The target is the sulfur carrier protein ThiS from Heliobacteriaceae.

Target sequence: MTVTINGEQVEVATGTTLISYLKEKELPMEGLIIEYNGTIIYQDDWEKIEFIEGDKIEILTFVGGG

Starting binder: SSLKERLLRTVEAFAKEVRKVGRRRGVDISVYEELVEELEEELSGISDDDKEAAKEIIERVAEKYEERLKKTDPFLQALYQTFLDQAFEIIRAN

The predicted pose of the binder on its target:
Amino acid sequence: MTVTINGEQVEVATGTTLISYLKEKELPMEGLIIEYNGTIIYQDDWEKIEFIEGDKIEILTFVGGG
Amino acid sequence: SSLKERLLRTVEAFAKEVRKVGRRRGVDISVYEELVEELEEELSGISDDDKEAAKEIIERVAEKYEERLKKTDPFLQALYQTFLDQAFEIIRAN
């Protein structure tokens, strides 16, 4: 199925969760900012997200100087 | 590296990400640029490891811009909160 991540179309397997995607891409959990379909979602909600066709996700990791 | 150096690097990292996100999302970032400029100016003037001065500056500047920041892009607001959390952690841990 196709989702949009940071403005680019991405093919993901049916059943892919936000958490499984983050782990697959080896993205750190610290400093992570995620918008899911126009709503900022926080760590407690990340585990609840299973991707569906046409989902729009914005992902950014911010790690400051030390 | 000193507290001052760590904070200034964090402010610079925040500014770079705000500009990148603003371009990608097509949103106005002027309030963030004003805030960054003020933080850079004031933090540059403190002693290298003055935790109380650093804390006072960040709290005061955050308060000054609070009402304008609430009206900005929600993703930028989340980035800003992450920046603040990290800046205060740097102060607390130093």

All structures here are computed, and so is every verdict on whether an edit strengthens, weakens or maintains binding; nothing is measured.

## Variant 1

What do R9H, T10A, E17I and T82M do to the starting binder, our initial parent sequence? R9 grazes target G65, while T10 hydrogen-bonds to that residue's backbone and touches G64. T10, E17 and T82 all meet target F62, with T82 also reaching G31 and I33.

The predicted effect is strongly negative, and no reliable complex emerges. Losing the T10 hydroxyl or crowding position 82 could be responsible.

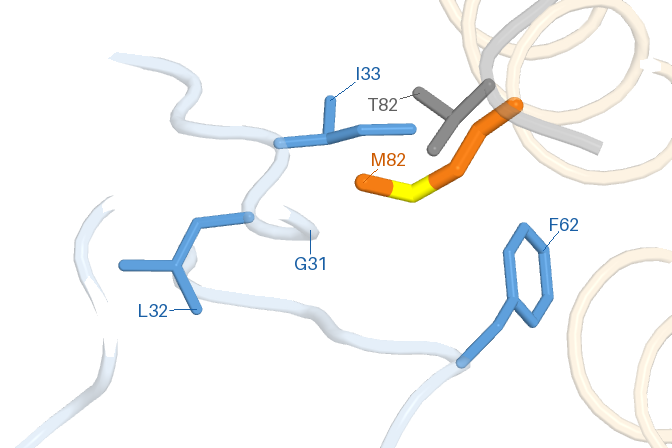
T82M beside target G31, L32, I33 and F62, with the old side chain gray, the new one orange and target residues blue. Only one of the repeated predictions is pictured each time, with dashes for its possible hydrogen bonds; the text counts only contacts that most of the models share.

## Variant 2

How do F14L, E17V, F75Y and I90K fare? Binder F14 and E17 lie against target F62, F75 spans I33, E35, I40, E58 and L60, and I90 brushes G65.

They have a large negative predicted effect, leaving the binding position uncertain. Leucine may cover F62 less well, or the tyrosine hydroxyl may fit poorly.

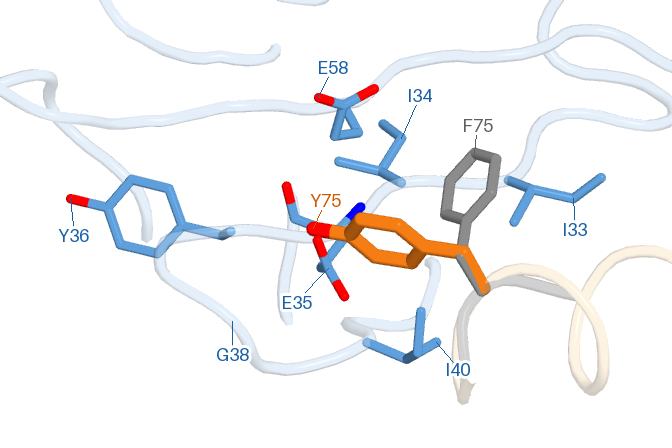
F75Y, overlaid on the parent's pose, with target I33, I34, E35, Y36, G38, I40 and E58.

## Variant 3

What follows from A13S and Q86N? A13 touches target F62, while Q86 rests on F62 and V63 and hydrogen-bonds to the backbone of F62 and G64.

The predicted effect is sharply negative. S13 still meets F62, but N86 merely rests against G64, and binder T10 and T82 lose packing contacts. Asparagine, a carbon shorter, probably cannot make glutamine's backbone bonds.

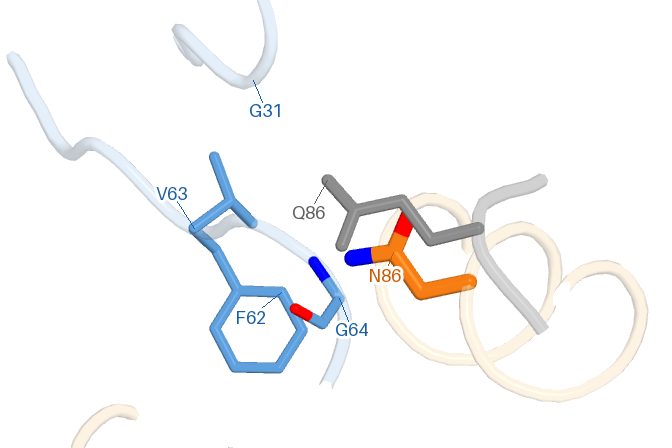
Q86N with target G31, F62, V63 and G64.

## Variant 4

Both A13 and F83 contact target F62. What happens with A13M and F83Y?

The predicted effect is roughly neutral, and the parent sequence stays. Both replacements keep touching F62, while binder R9 and R24 settle against target G65 and N6. There seems to be room for the extra atoms.

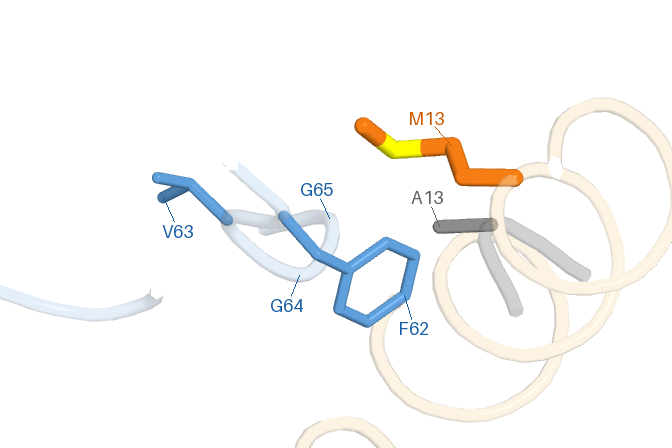
A13M with target F62, V63, G64 and G65.

## Variant 5

What about F14T and L79W? F14 leans on target F62, and L79 sits among I33, L60 and F62.

Their predicted effect is heavily negative, with no dependable placement of the binder. Threonine removes a nonpolar ring and tryptophan adds considerable bulk, so either could spoil the fit around F62.

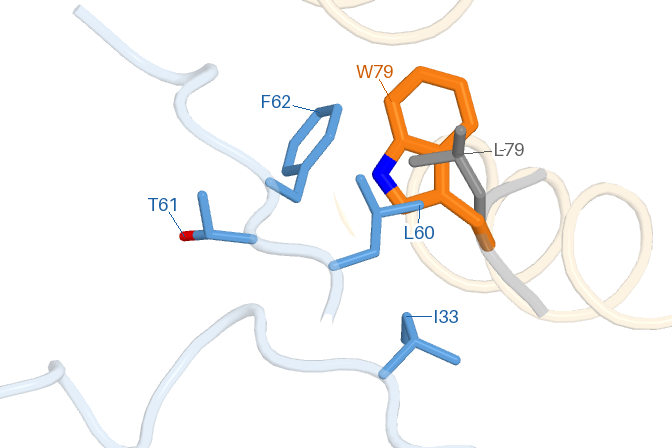
L79W with target I33, L60, T61 and F62.

## Variant 6

Binder T82 meets target G31, I33 and F62, and I90 skims G65. What do T82V and I90K change?

The predicted effect is positive, and this becomes the parent sequence. V82 keeps the same neighbors, K90 lightly touches target G64 through G66, and binder R9 rests on G65. Valine offers threonine's shape without the hydroxyl, which may suit this greasy patch, although lysine could also contribute.

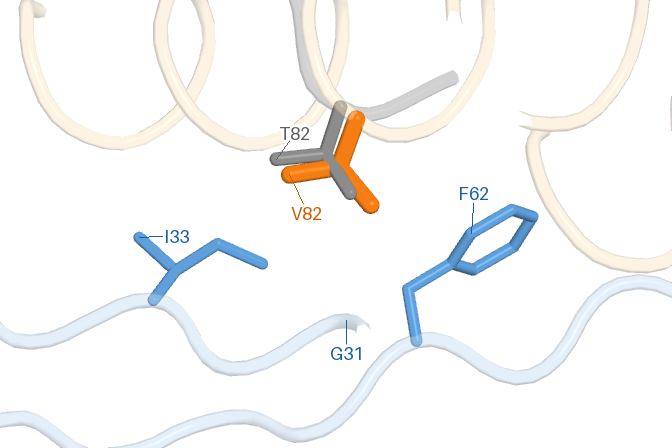
T82V with target G31, I33 and F62.

## Variant 7

How does the binder respond to T10N, E17L, Q86V and K90R? T10, E17 and Q86 touch target F62. T10 hydrogen-bonds to the G65 backbone, Q86 to that of F62 and G64, and K90 grazes G64 through G66.

A strongly negative effect is predicted. L17 and V86 stay on F62 and R90 bonds to the G65 backbone, but N10 makes only glancing contact. The hydrogen bonds from positions 10 and 86 disappear, which probably outweighs the gain.

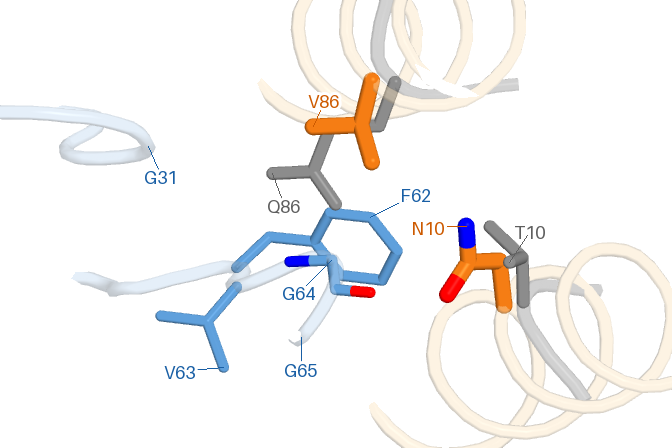
T10N and Q86V with target G31, F62, V63, G64 and G65.

## Variant 8

What comes of P74V and F75L? At the start of binder helix 4, P74 brushes target I40, and F75 covers I33, E35, I40, E58 and L60.

The predicted effect is positive, so both edits join the parent sequence. V74 skims target E35, G38 and I40, while L75 retains only E58 and L60. Some packing is lost elsewhere, but binder V21 reaches L60 and R25 gains a salt bridge to E58. Removing the ring or the rigid proline may let the helices seat better.

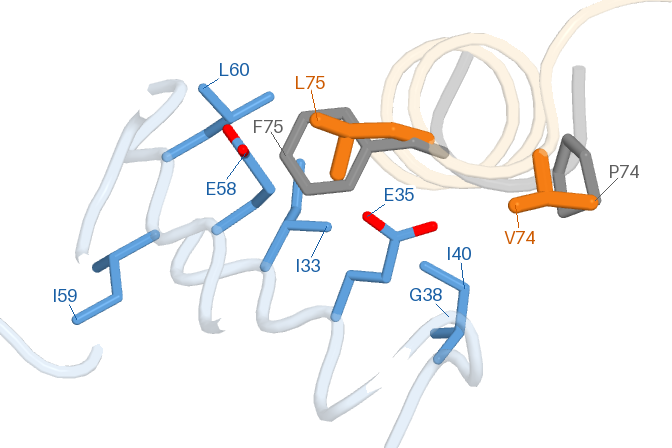
F75L and P74V with target I33, E35, G38, I40, E58, I59 and L60.

## Variant 9

What is the result of F14L, R24D, R25F and A78L? F14 touches target F62, and A78 touches I40. R24 rests on N6 and pairs with E58, while R25 pairs with both E35 and E58.

The predicted effect is severely negative, and the modelled complex is unreliable. Stripping positive charge from beside the target's glutamates, and adding an aspartate, is a plausible cause among several.

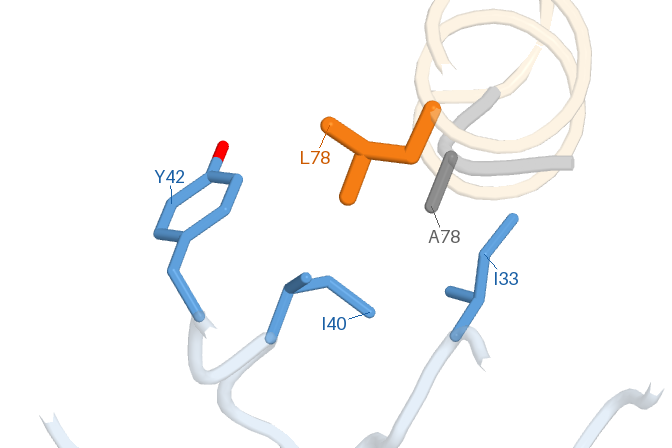
A78L with target I33, I40 and Y42.

## Variant 10

A78 sits against target I40, and V82 against I33 and F62. How do A78L and V82L perform?

Here the predicted effect is strongly negative. L78 adds target I33 and L82 adds G31, yet binder T10 loses F62 and its bond to G65, and R25 loses its salt bridge to E58. The bulkier side chains may wedge the binder out of position.

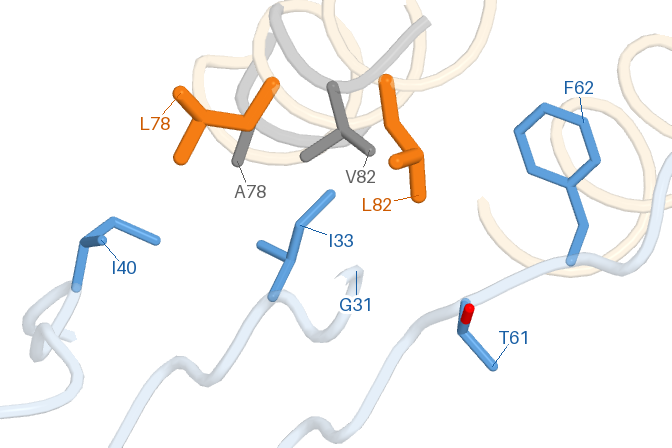
V82L and A78L with target G31, I33, I40, T61 and F62.

## Variant 11

What do R6G, R9A, R24A and L75A bring? R6 and R9 touch target G66 and G65, R24 meets N6 and pairs with E58, and L75 contacts E58 and L60.

They produce a large negative predicted effect, with no trustworthy binding arrangement. Trimming side chains at both ends of the interface probably removes too much packing and charge at once.

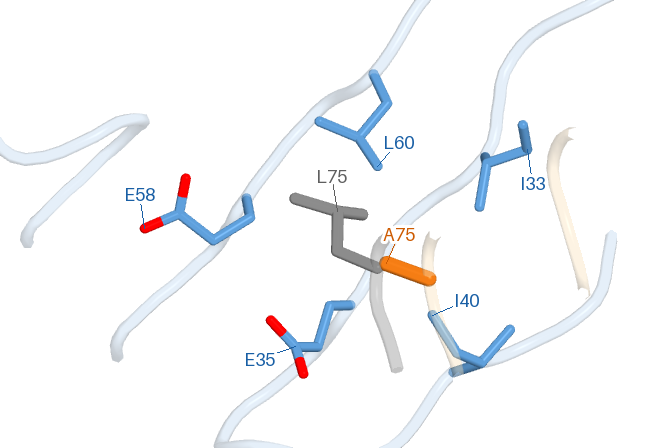
L75A with target I33, E35, I40, E58 and L60.

## Variant 12

R9 lies along target G65, and R25 forms salt bridges with E35 and E58. What happens under R9Y and R25Y?

The effect is predicted to be strongly negative. Y9 touches target G64 and G65, and binder T10 shifts its hydrogen bond from G65 to G64. Y25 contacts and hydrogen-bonds to E58, but a neutral hydroxyl is likely a poor substitute for a charge between glutamates.

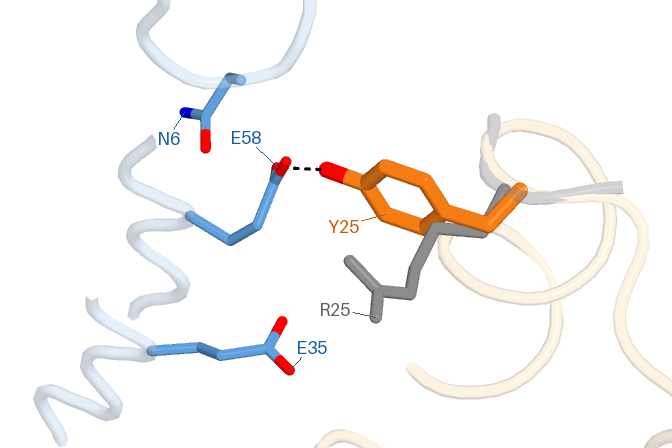
R25Y with target N6, E35 and E58.

## Variant 13

Where do R9Y, E17S, R24E and L79F lead? R9 touches target G65, E17 grazes L60 and F62, R24 meets N6 and pairs with E58, and L79 contacts I33 and F62.

The predicted effect is deeply negative, and the binder's placement is doubtful. E24 may repel target E58, and F79 may be too bulky.

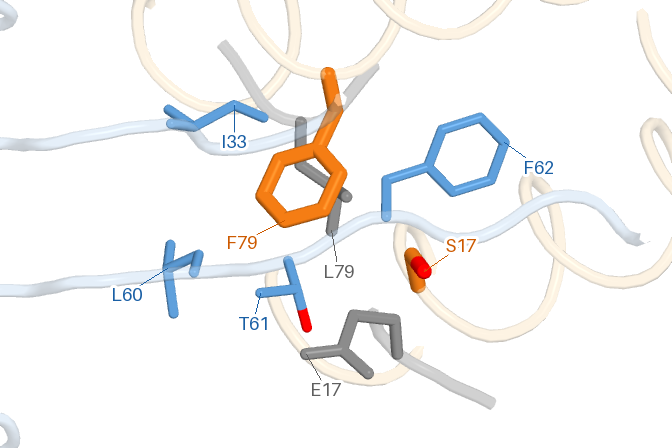
L79F and E17S with target I33, L60, T61 and F62.

## Variant 14

V21 rests on target L60, and L79 on I33 and F62. What do V21E and L79F do?

A large negative effect is predicted. Both replacements keep those neighbors, but binder T10 loses target F62, L75 slips off E58, and R25 loses its salt bridge there. Glutamate is probably costly against nonpolar L60, and the new ring may shift the helices.

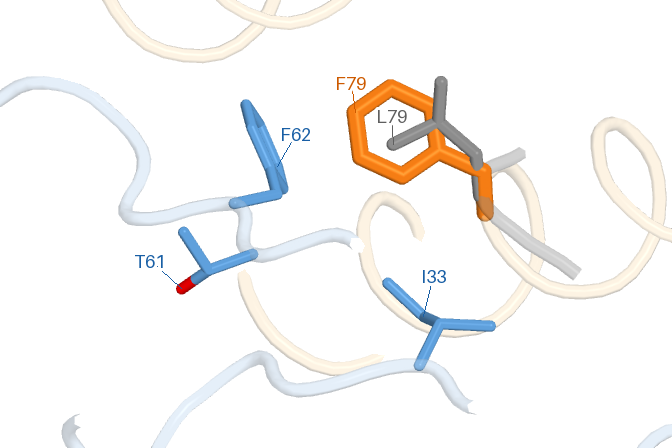
L79F with target I33, T61 and F62.

## Variant 15

What results from A13S, V82T, K90I and N94Q? A13 touches target F62, V82 touches I33 and F62, and K90 now bonds to the G65 backbone and meets G66. N94 has no lasting target contact.

The predicted effect is about neutral, leaving the parent sequence unchanged. S13 and T82 keep their neighbors, I90 rests on G65, and Q94 remains free. Binder R6 and R9 lose their contacts. Undoing variant 6 costs little here, so its benefit may depend on context. Tolerance of S13 also points toward Q86N as the trouble in variant 3.

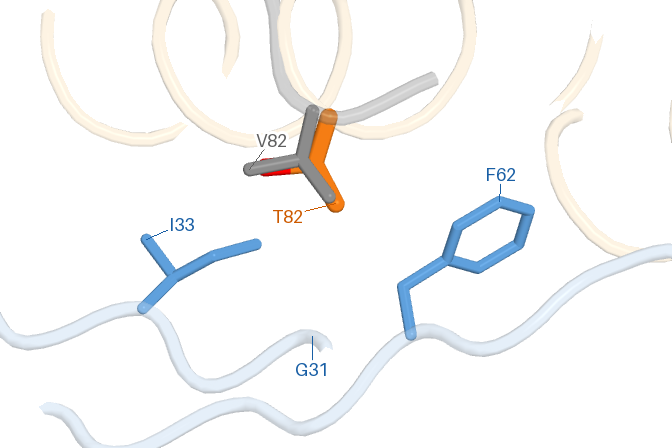
V82T with target G31, I33 and F62.

## Variant 16

How do R9G, A15G, R25K and F83Y fare? R9 touches target G65, A15 has no steady target partner, R25 pairs with E35 and E58, and F83 contacts F62.

The predicted effect is positive, and all these edits are kept. Neither glycine holds a target contact, and Y83 stays on F62. K25 keeps the E35 salt bridge and rests against E58. Binder L75 reaches E35, but D73 also approaches it, bringing like charges together. These contacts do not clearly explain the gain.

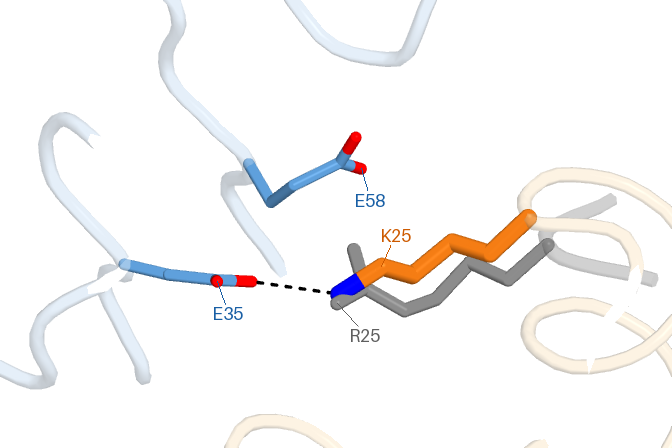
R25K with target E35 and E58.

## What the target wants

Variant 16 is the best design overall, with a large positive predicted effect relative to the start and a confidently modelled interface.

Final binder: SSLKERLLGTVEAFGKEVRKVGRRKGVDISVYEELVEELEEELSGISDDDKEAAKEIIERVAEKYEERLKKTDVLLQALYQVYLDQAFEKIRAN

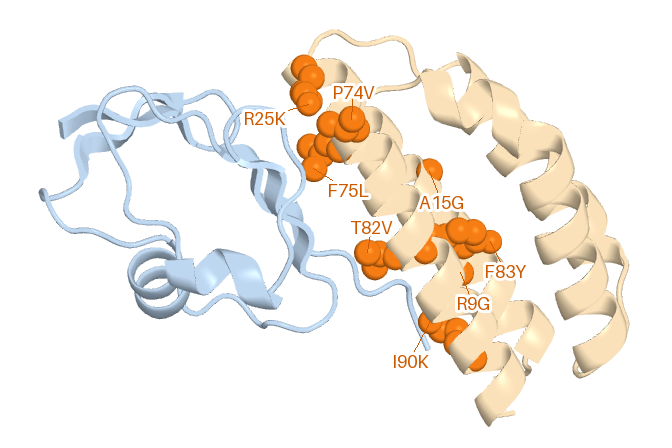
The whole final complex, with the target pale blue, the binder pale orange and side chains that differ from the start as orange spheres.

Since edits always come in groups, individual preferences are inferences. The predictions favor a snug, mostly nonpolar cradle for target F62, built from binder T10, A13, F14, L79, V82 and an aromatic residue at 83. Position 13 tolerates serine or methionine, and 82 accepts threonine. Binder V21 and L75 cover target L60, while V74 and the small A78 cover I40.

They also favor glutamine at binder position 86, long enough to hydrogen-bond to the target backbone at F62 and G64, and positive charges at 24 and 25 facing target E58 and E35.

The changes to avoid are those recurring in variants with poor predicted binding: replacing T10, F14 or Q86, enlarging positions 78, 79 or 82, and removing positive charge at 24 or 25. An acid against target L60 also looks unfavorable.